Scientist: The target is a cyclic nucleotide-binding domain-containing protein from Bacteroidota.

Target sequence: MPQTFATFFEKYCVLSKEAQSSLNTIATPLQLPKNEIILRQGQICRHIYWVIQGAARMYYYHDGKEVTNEFFFDRDVIADMQSLYAKKQSYFNIQLLEDCQLLAIKYSDLEKLYTQYHTIESAGRFIAIECFLEESERNRSFQMYTAKERYMRLLTQYPNILNRVSLGHIASYIGVSQIQLSRIRAQLVP

Starting binder sequence: MREEFERFFDEVKRFSESGDFDGIIKALEDFLDKYGDRSNEDPFSKRFFDQMEYLLEFLRRRRS

Backbone model:
Amino acid sequence: MPQTFATFFEKYCVLSKEAQSSLNTIATPLQLPKNEIILRQGQICRHIYWVIQGAARMYYYHDGKEVTNEFFFDRDVIADMQSLYAKKQSYFNIQLLEDCQLLAIKYSDLEKLYTQYHTIESAGRFIAIECFLEESERNRSFQMYTAKERYMRLLTQYPNILNRVSLGHIASYIGVSQIQLSRIRAQLVP
Amino acid sequence: MREEFERFFDEVKRFSESGDFDGIIKALEDFLDKYGDRSNEDPFSKRFFDQMEYLLEFLRRRRS
Repeated sequence: MPQTFATFFEKYCVLSKEAQSSLNTIATPLQLPKNEIILRQGQICRHIYWVIQGAARMYYYHDGKEVTNEFFFDRDVIADMQSLYAKKQSYFNIQLLEDCQLLAIKYSDLEKLYTQYHTIESAGRFIAIECFLEESERNRSFQMYTAKERYMRLLTQYPNILNRVSLGHIASYIGVSQIQLSRIRAQLVP
Repeated sequence: MREEFERFFDEVKRFSESGDFDGIIKALEDFLDKYGDRSNEDPFSKRFFDQMEYLLEFLRRRRS
């Protein structure tokens, strides 16, 4: 089956053919090169992007250093959800890590579909709750786990990440220097 | 406070697994009512409480 924007919602609900078609209709194809910034700190996030193929990260600067908050891969939705929901300036940049094939969706168009289709609205609620839970879990991980454990958990979540994302970005995600990451990786090799 | 966050997180997770959106709304309301005045104690607390308020607003608009 071809991958479409409706496929993301079908993880959460059963959609009629009409609801599927409506979701796919608001999605606009977009191809962008590696390193493109699709949301810049200070902008209001008004679009979501569904990844057909590619990778991205959400990051900010702390004391002149990059801190990666989130990675996005194939079939993920890219957005700063707080900025999107609150219509307020984002604290983050969103940068493509590969040449990407995306679907761009204006959030206001998706909101109209929430009013038309109970199943789309229900899926939207599950998605919002899951985004909240994932952010909460990441925040708690710094309190609960060592850096080595956080690295191992990242590899479990994304088994192919070392082929797609630089060690520098991974280090900035788990909150260590590249030297510390090198030491952690050495400890994991027998 | 950590224990309160952990109980809250577990409660939201359980309600999400059962599809009980009204339960999640109630849990958010109770937590914000009890602890919301602490949102400005530090930047991490403010961000977390802001996330909770936005989720609550999102769910209330779509309450069935």

Colleague: All structures and binding effects here are inferred by computation rather than measured.

Scientist: Is R47->Q, in the binder's third helix, tolerated without loss of affinity?

Colleague: Yes, predicted affinity is about unchanged. The arginine only grazes the target's N69, Q82 and F92, and the glutamine just brushes N139, so there seems little to lose. The parent sequence, meaning the best design so far, stays as it is.

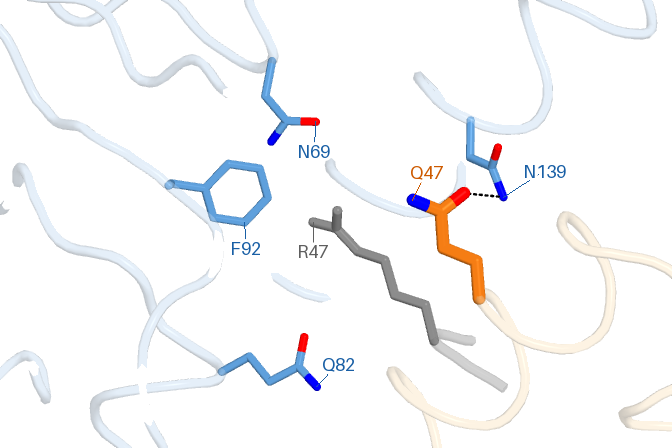
R47->Q near target N69, Q82, F92 and N139, with the old side chain gray, the new one orange and the target's residues blue. In every panel, a dashed line is a polar contact in that particular model; only those that persist from model to model count as bonds in the text.

Scientist: If F58->S were made in the same helix, would binding suffer?

Colleague: Yes, predicted binding suffers badly. The phenylalanine nestles against the target's Y85, G124, R125 and A128, while the mutant cannot be placed reliably on the target. A small, polar serine probably leaves that pocket unfilled. F58 stays.

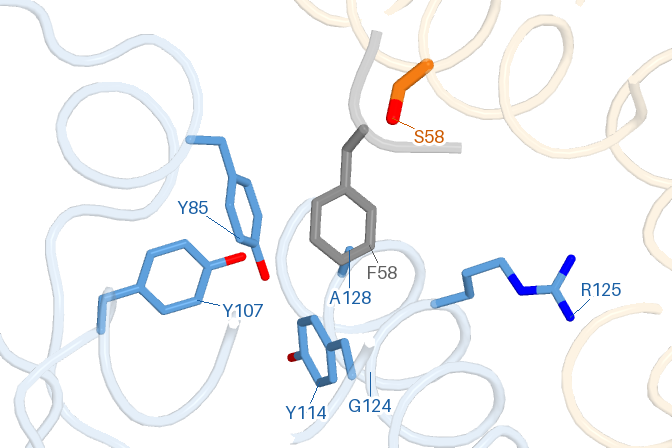
F58->S with target Y85, G124, R125 and A128.

Scientist: How does a mutant with S16->W in the first helix, F21->Q in the second and F58->L rank against the parent sequence?

Colleague: Below it in predicted binding, so it is dropped. S16 only skims the target's F126 and I129, but F21 rests on both and on R125, and F58 occupies its pocket. Losing two aromatic rings could be costly, though the mutant's placement is uncertain and no single change can be blamed.

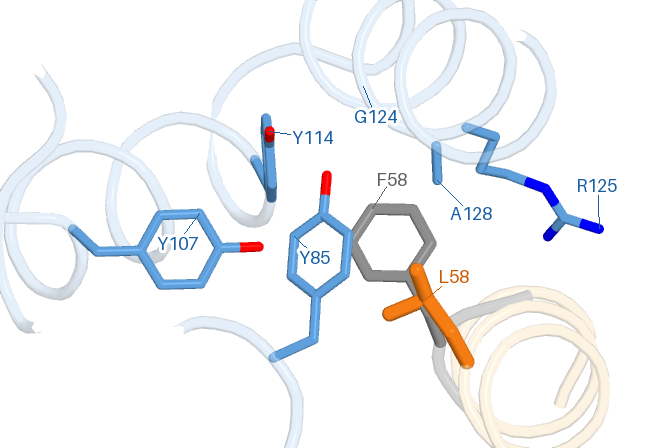
F58->L with target Y85, G124, R125 and A128.

Scientist: What happens to affinity when Q51->R, F58->L and L59->Q all go into the third helix?

Colleague: Predicted affinity falls sharply, and the mutant is discarded. In the parent sequence, Q51 touches the target's Q82 and F132 and hydrogen-bonds to E135, while L59 lies against R125 and I129. No dependable bound arrangement emerges for the mutant. Shrinking F58 and making its neighbour polar may weaken the hydrophobic core of the interface, but the effects cannot be separated.

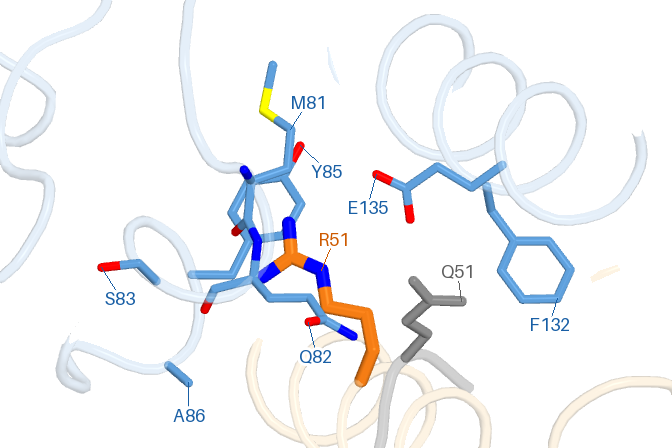
Q51->R, with the mutant laid onto the earlier design's pose, near target Q82, F132 and E135.

Scientist: Would V12->P in the first helix, with R47->K and L59->M, make the binder better?

Colleague: Probably not; it looks far worse in the predictions and is set aside. V12 normally meets the target's L133, and the mutant has no clear docking position. Proline lacks the backbone NH that a helix needs, so it is a natural suspect, although the swaps at peripheral R47 and well-packed L59 may contribute.

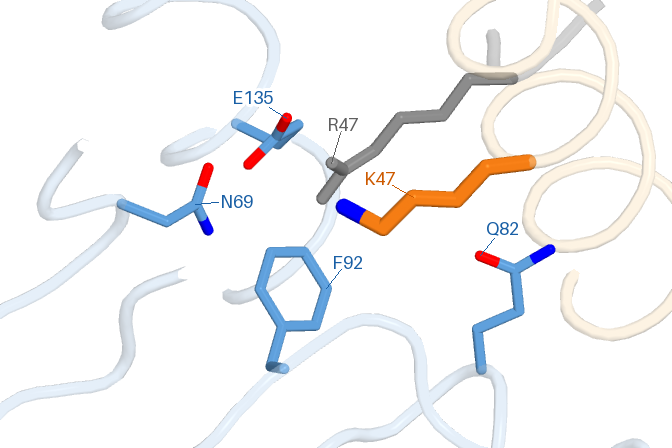
R47->K near target N69, Q82, F92 and E135.

Scientist: How does Y54->I, in the third helix, alter the interaction with the target?

Colleague: The predicted interaction is enhanced. Tyrosine contacts the target's Q82 and A86; isoleucine keeps both and adds Y85. A compact, branched hydrophobic side chain apparently fits this patch more snugly. This mutant becomes the parent sequence.

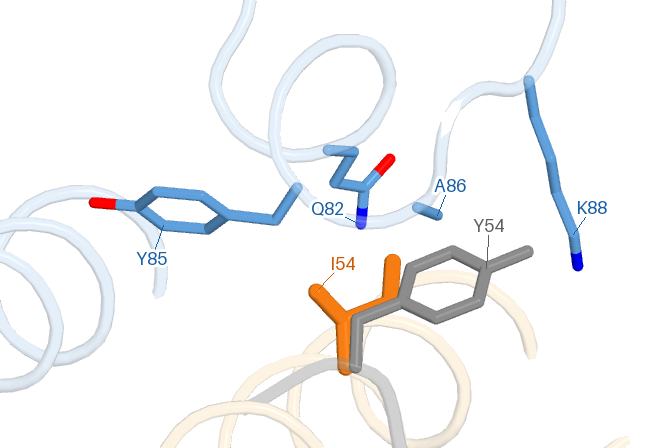
Y54->I with target Q82, Y85 and A86.

Scientist: Is F44->Y, early in the third helix, tolerated?

Colleague: Yes, with modelled affinity about the same. Phenylalanine lightly touches the target's N139, F142 and Q143, and tyrosine only grazes Q143. The added hydroxyl seems to find no partner here, and the change is not kept.

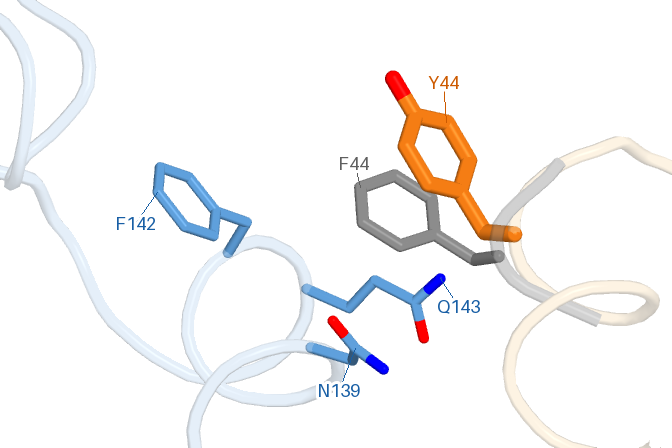
F44->Y near target N139, F142 and Q143.

Scientist: If L59->V were made, would binding suffer?

Colleague: Yes, a large loss is predicted. Valine still reaches the target's I129, but trades leucine's packing against R125 for a backbone hydrogen bond. Elsewhere, binder F21 and F48 gain contacts with S122 and F132, while K13 loses L133 and R62 loses its backbone bond to R125. Valine is shorter and less comfortable in a helix, which may shift the whole fit. Leucine stays.

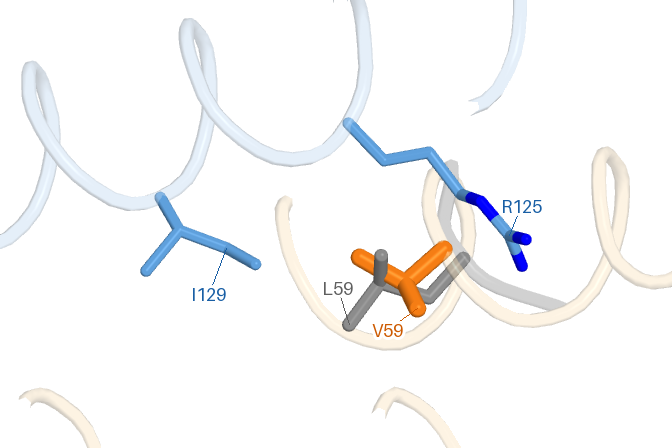
L59->V with target R125 and I129.

Scientist: Where does R62->H, near the end of the third helix, rank against the parent sequence?

Colleague: Above it in predicted binding. Histidine preserves arginine's contacts with the target's Y114, E121 and R125, including the backbone hydrogen bond to R125, and adds a hydrogen bond to E121. That bond, and perhaps less positive charge beside R125, could explain the gain. H62 is carried forward.

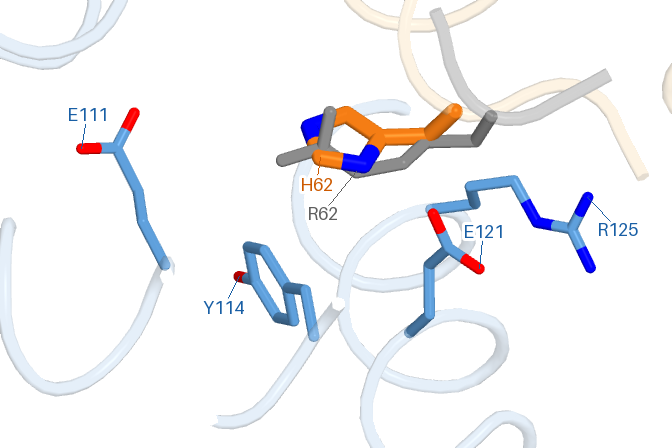
R62->H with target E111, Y114, E121 and R125.

Scientist: What happens to affinity with F9->D in the first helix, H62->Y, and S64->Y at the tail?

Colleague: Predicted affinity holds steady. F9 lies against the target's S136 and R140; aspartate hydrogen-bonds to S136, forms a salt bridge with R140 and touches L133. Y62 hydrogen-bonds to E111 instead of E121, and Y64 settles on H118, which serine only grazed. However, binder E6 loses its salt bridge to R140, and Q51 loses Q82. Gains and losses may cancel, and the parent sequence stands.

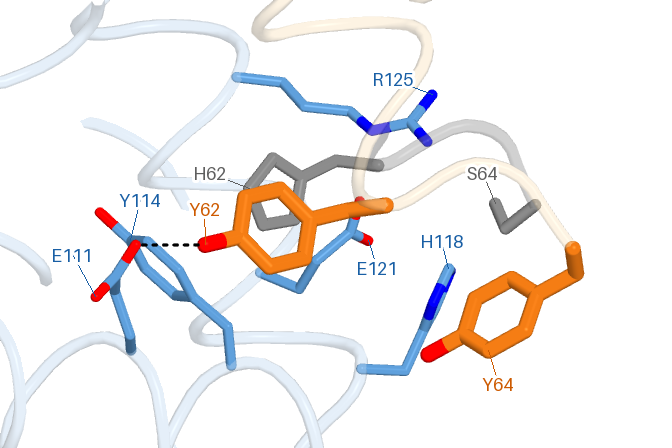
H62->Y and S64->Y with target E111, Y114, H118, E121 and R125.

Scientist: Would E6->I in the first helix, F21->M, and L55->Y in the third helix improve the binder?

Colleague: Probably not; its predicted binding is much worse, so none is kept. I6 gives up the salt bridge to the target's R140, and M21 no longer reaches I129. L55 sits against A128, I129 and F132; tyrosine also loses I129, though it adds Y85, C131 and a hydrogen bond to E135. Binder I54 loses Y85. The new contacts apparently cannot replace those lost, but the blame cannot be assigned to one change.

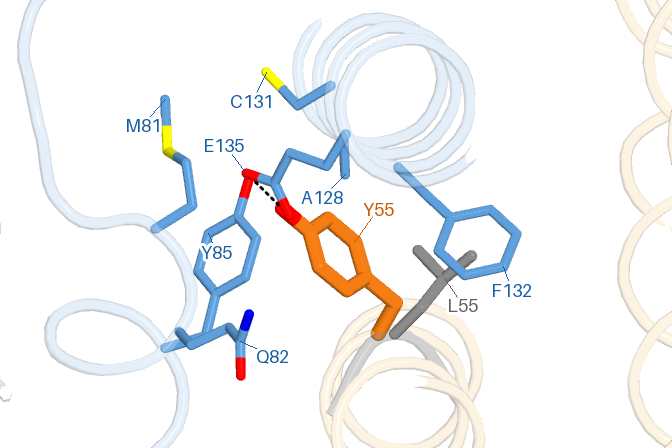
L55->Y with target Y85, A128, C131, F132 and E135.

Scientist: How do F21->M, Q51->I and, next to it, M52->I alter the interaction?

Colleague: The computed interaction is diminished, and the mutant is dropped. M21 again misses the target's I129. I51 keeps Q82 and F132 but cannot make the hydrogen bond that Q51 now forms with N139, while I52 touches F132 as methionine does. Binder S16 gains a hydrogen bond to E130, but H62 loses its bond to E121 and F48 leaves S136. Several of these losses may add up.

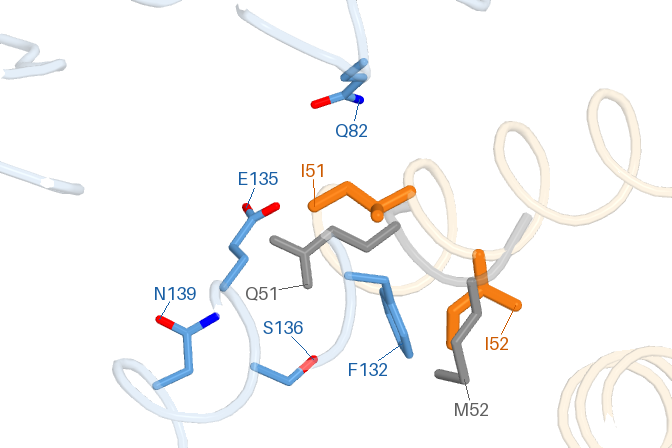
Q51->I and M52->I with target Q82, F132, E135, S136 and N139.

Scientist: Are G19->W, in the loop after the first helix, F44->T and S64->D tolerated together?

Colleague: No, some predicted affinity is lost, so the parent sequence stays. Glycine skims the target's F126, and tryptophan only skims Y12 and S122. T44 loses faint contacts with N139 and Q143, and D64 merely brushes H118. Such marginal contacts don't explain the drop; the loop may need glycine's flexibility.

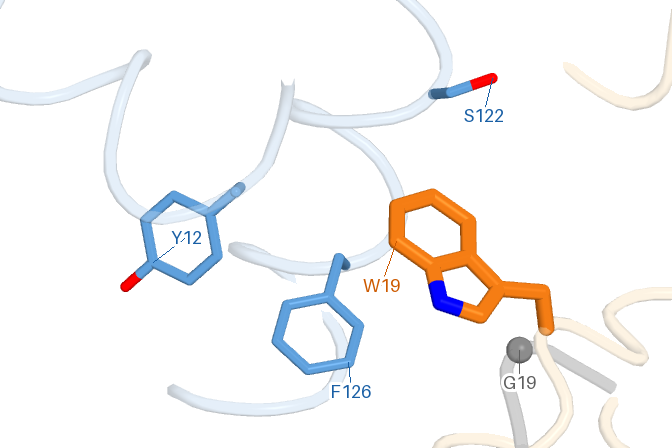
G19->W near target Y12, S122 and F126.

Scientist: If F9->L, S16->N and F44->Y were made together, would binding suffer?

Colleague: No, it is predicted to improve. L9 keeps the target's S136 and R140 and adds F132. N16 lies firmly against F126 and I129, which serine only grazed, and Y44 has no lasting contact. Since F44->Y alone is neutral, closer packing along the first helix is the likelier cause. All three changes enter the parent sequence.

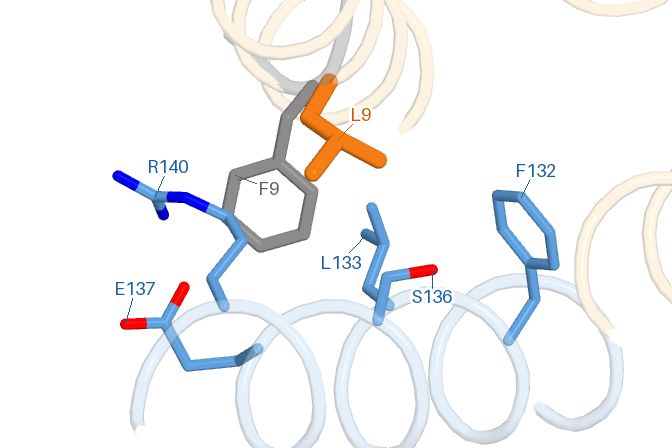
F9->L with target F132, L133, S136 and R140.

Scientist: How does a mutant with F5->I in the first helix, and P43->E and D50->T in the third, rank?

Colleague: Above the parent sequence in predicted binding, and all three are kept. Their own contacts explain little: I5 loosens phenylalanine's hold on the target's R140, position 43 stays clear of the target, and T50 only begins to brush Q82. Nearby, though, binder Y44 now rests on N139 and Q143, and R47 hydrogen-bonds to N139. The start of the third helix may be seated better, with no one change clearly responsible.

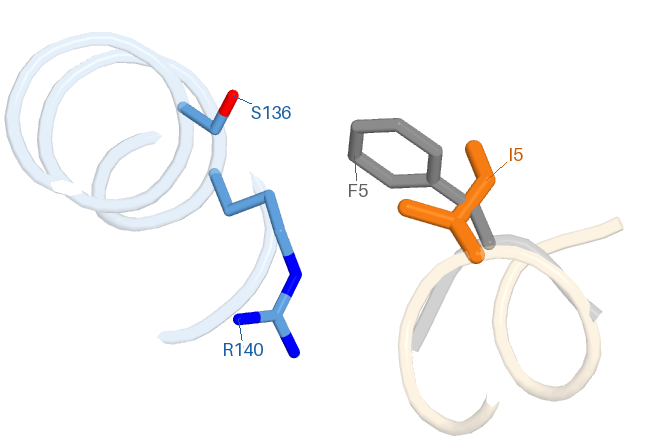
F5->I near target S136 and R140.

Scientist: Which design comes out best overall?

Colleague: That one, which is predicted to bind far better than the start, with a confidently modelled interface. It carries F5->I, F9->L, S16->N, P43->E, F44->Y, D50->T, Y54->I and R62->H.

Its sequence is: MREEIERFLDEVKRFNESGDFDGIIKALEDFLDKYGDRSNEDEYSKRFFTQMEILLEFLRRHRS

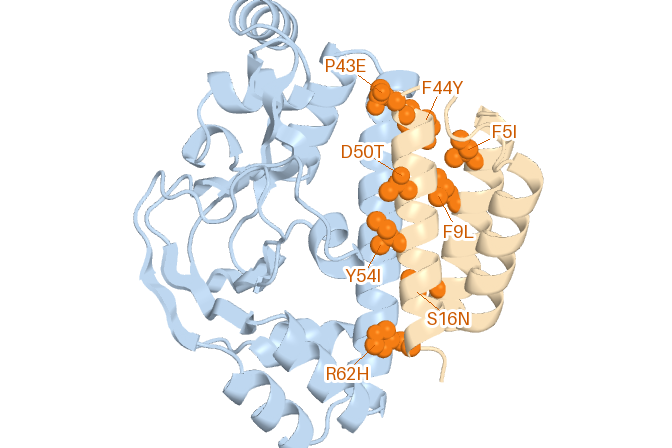
The final complex, with the target pale blue, the binder pale orange and side chains that differ from the start as orange spheres.

Scientist: So what does this target want from a binder?

Colleague: The predictions favor a largely hydrophobic face along the target's helical stretch from R125 to L133. The clearest preferences are the binder's aromatic F58 in the pocket by Y85 and A128, leucine at 59 against R125 and I129, and compact isoleucine at 54 beside Y85. F21 and L55 also cover I129 and look worth keeping, though they are only changed alongside other residues. F8, L9, F48 and M52 gather around F132, and V12 meets L133.

Around that core, the predictions favor polar partners: histidine at 62 for the target's E121, E6 for R140, and R47 for N139, although position 47 tolerates glutamine in the starting design. Position 9 seems adaptable, accepting aspartate in one combination.

They argue against serine at 58 and valine at 59 and, less certainly, against proline within the first helix, tyrosine at 55, or replacing F21 or Q51. Extra contacts alone are not expected to help if the core loses its fit.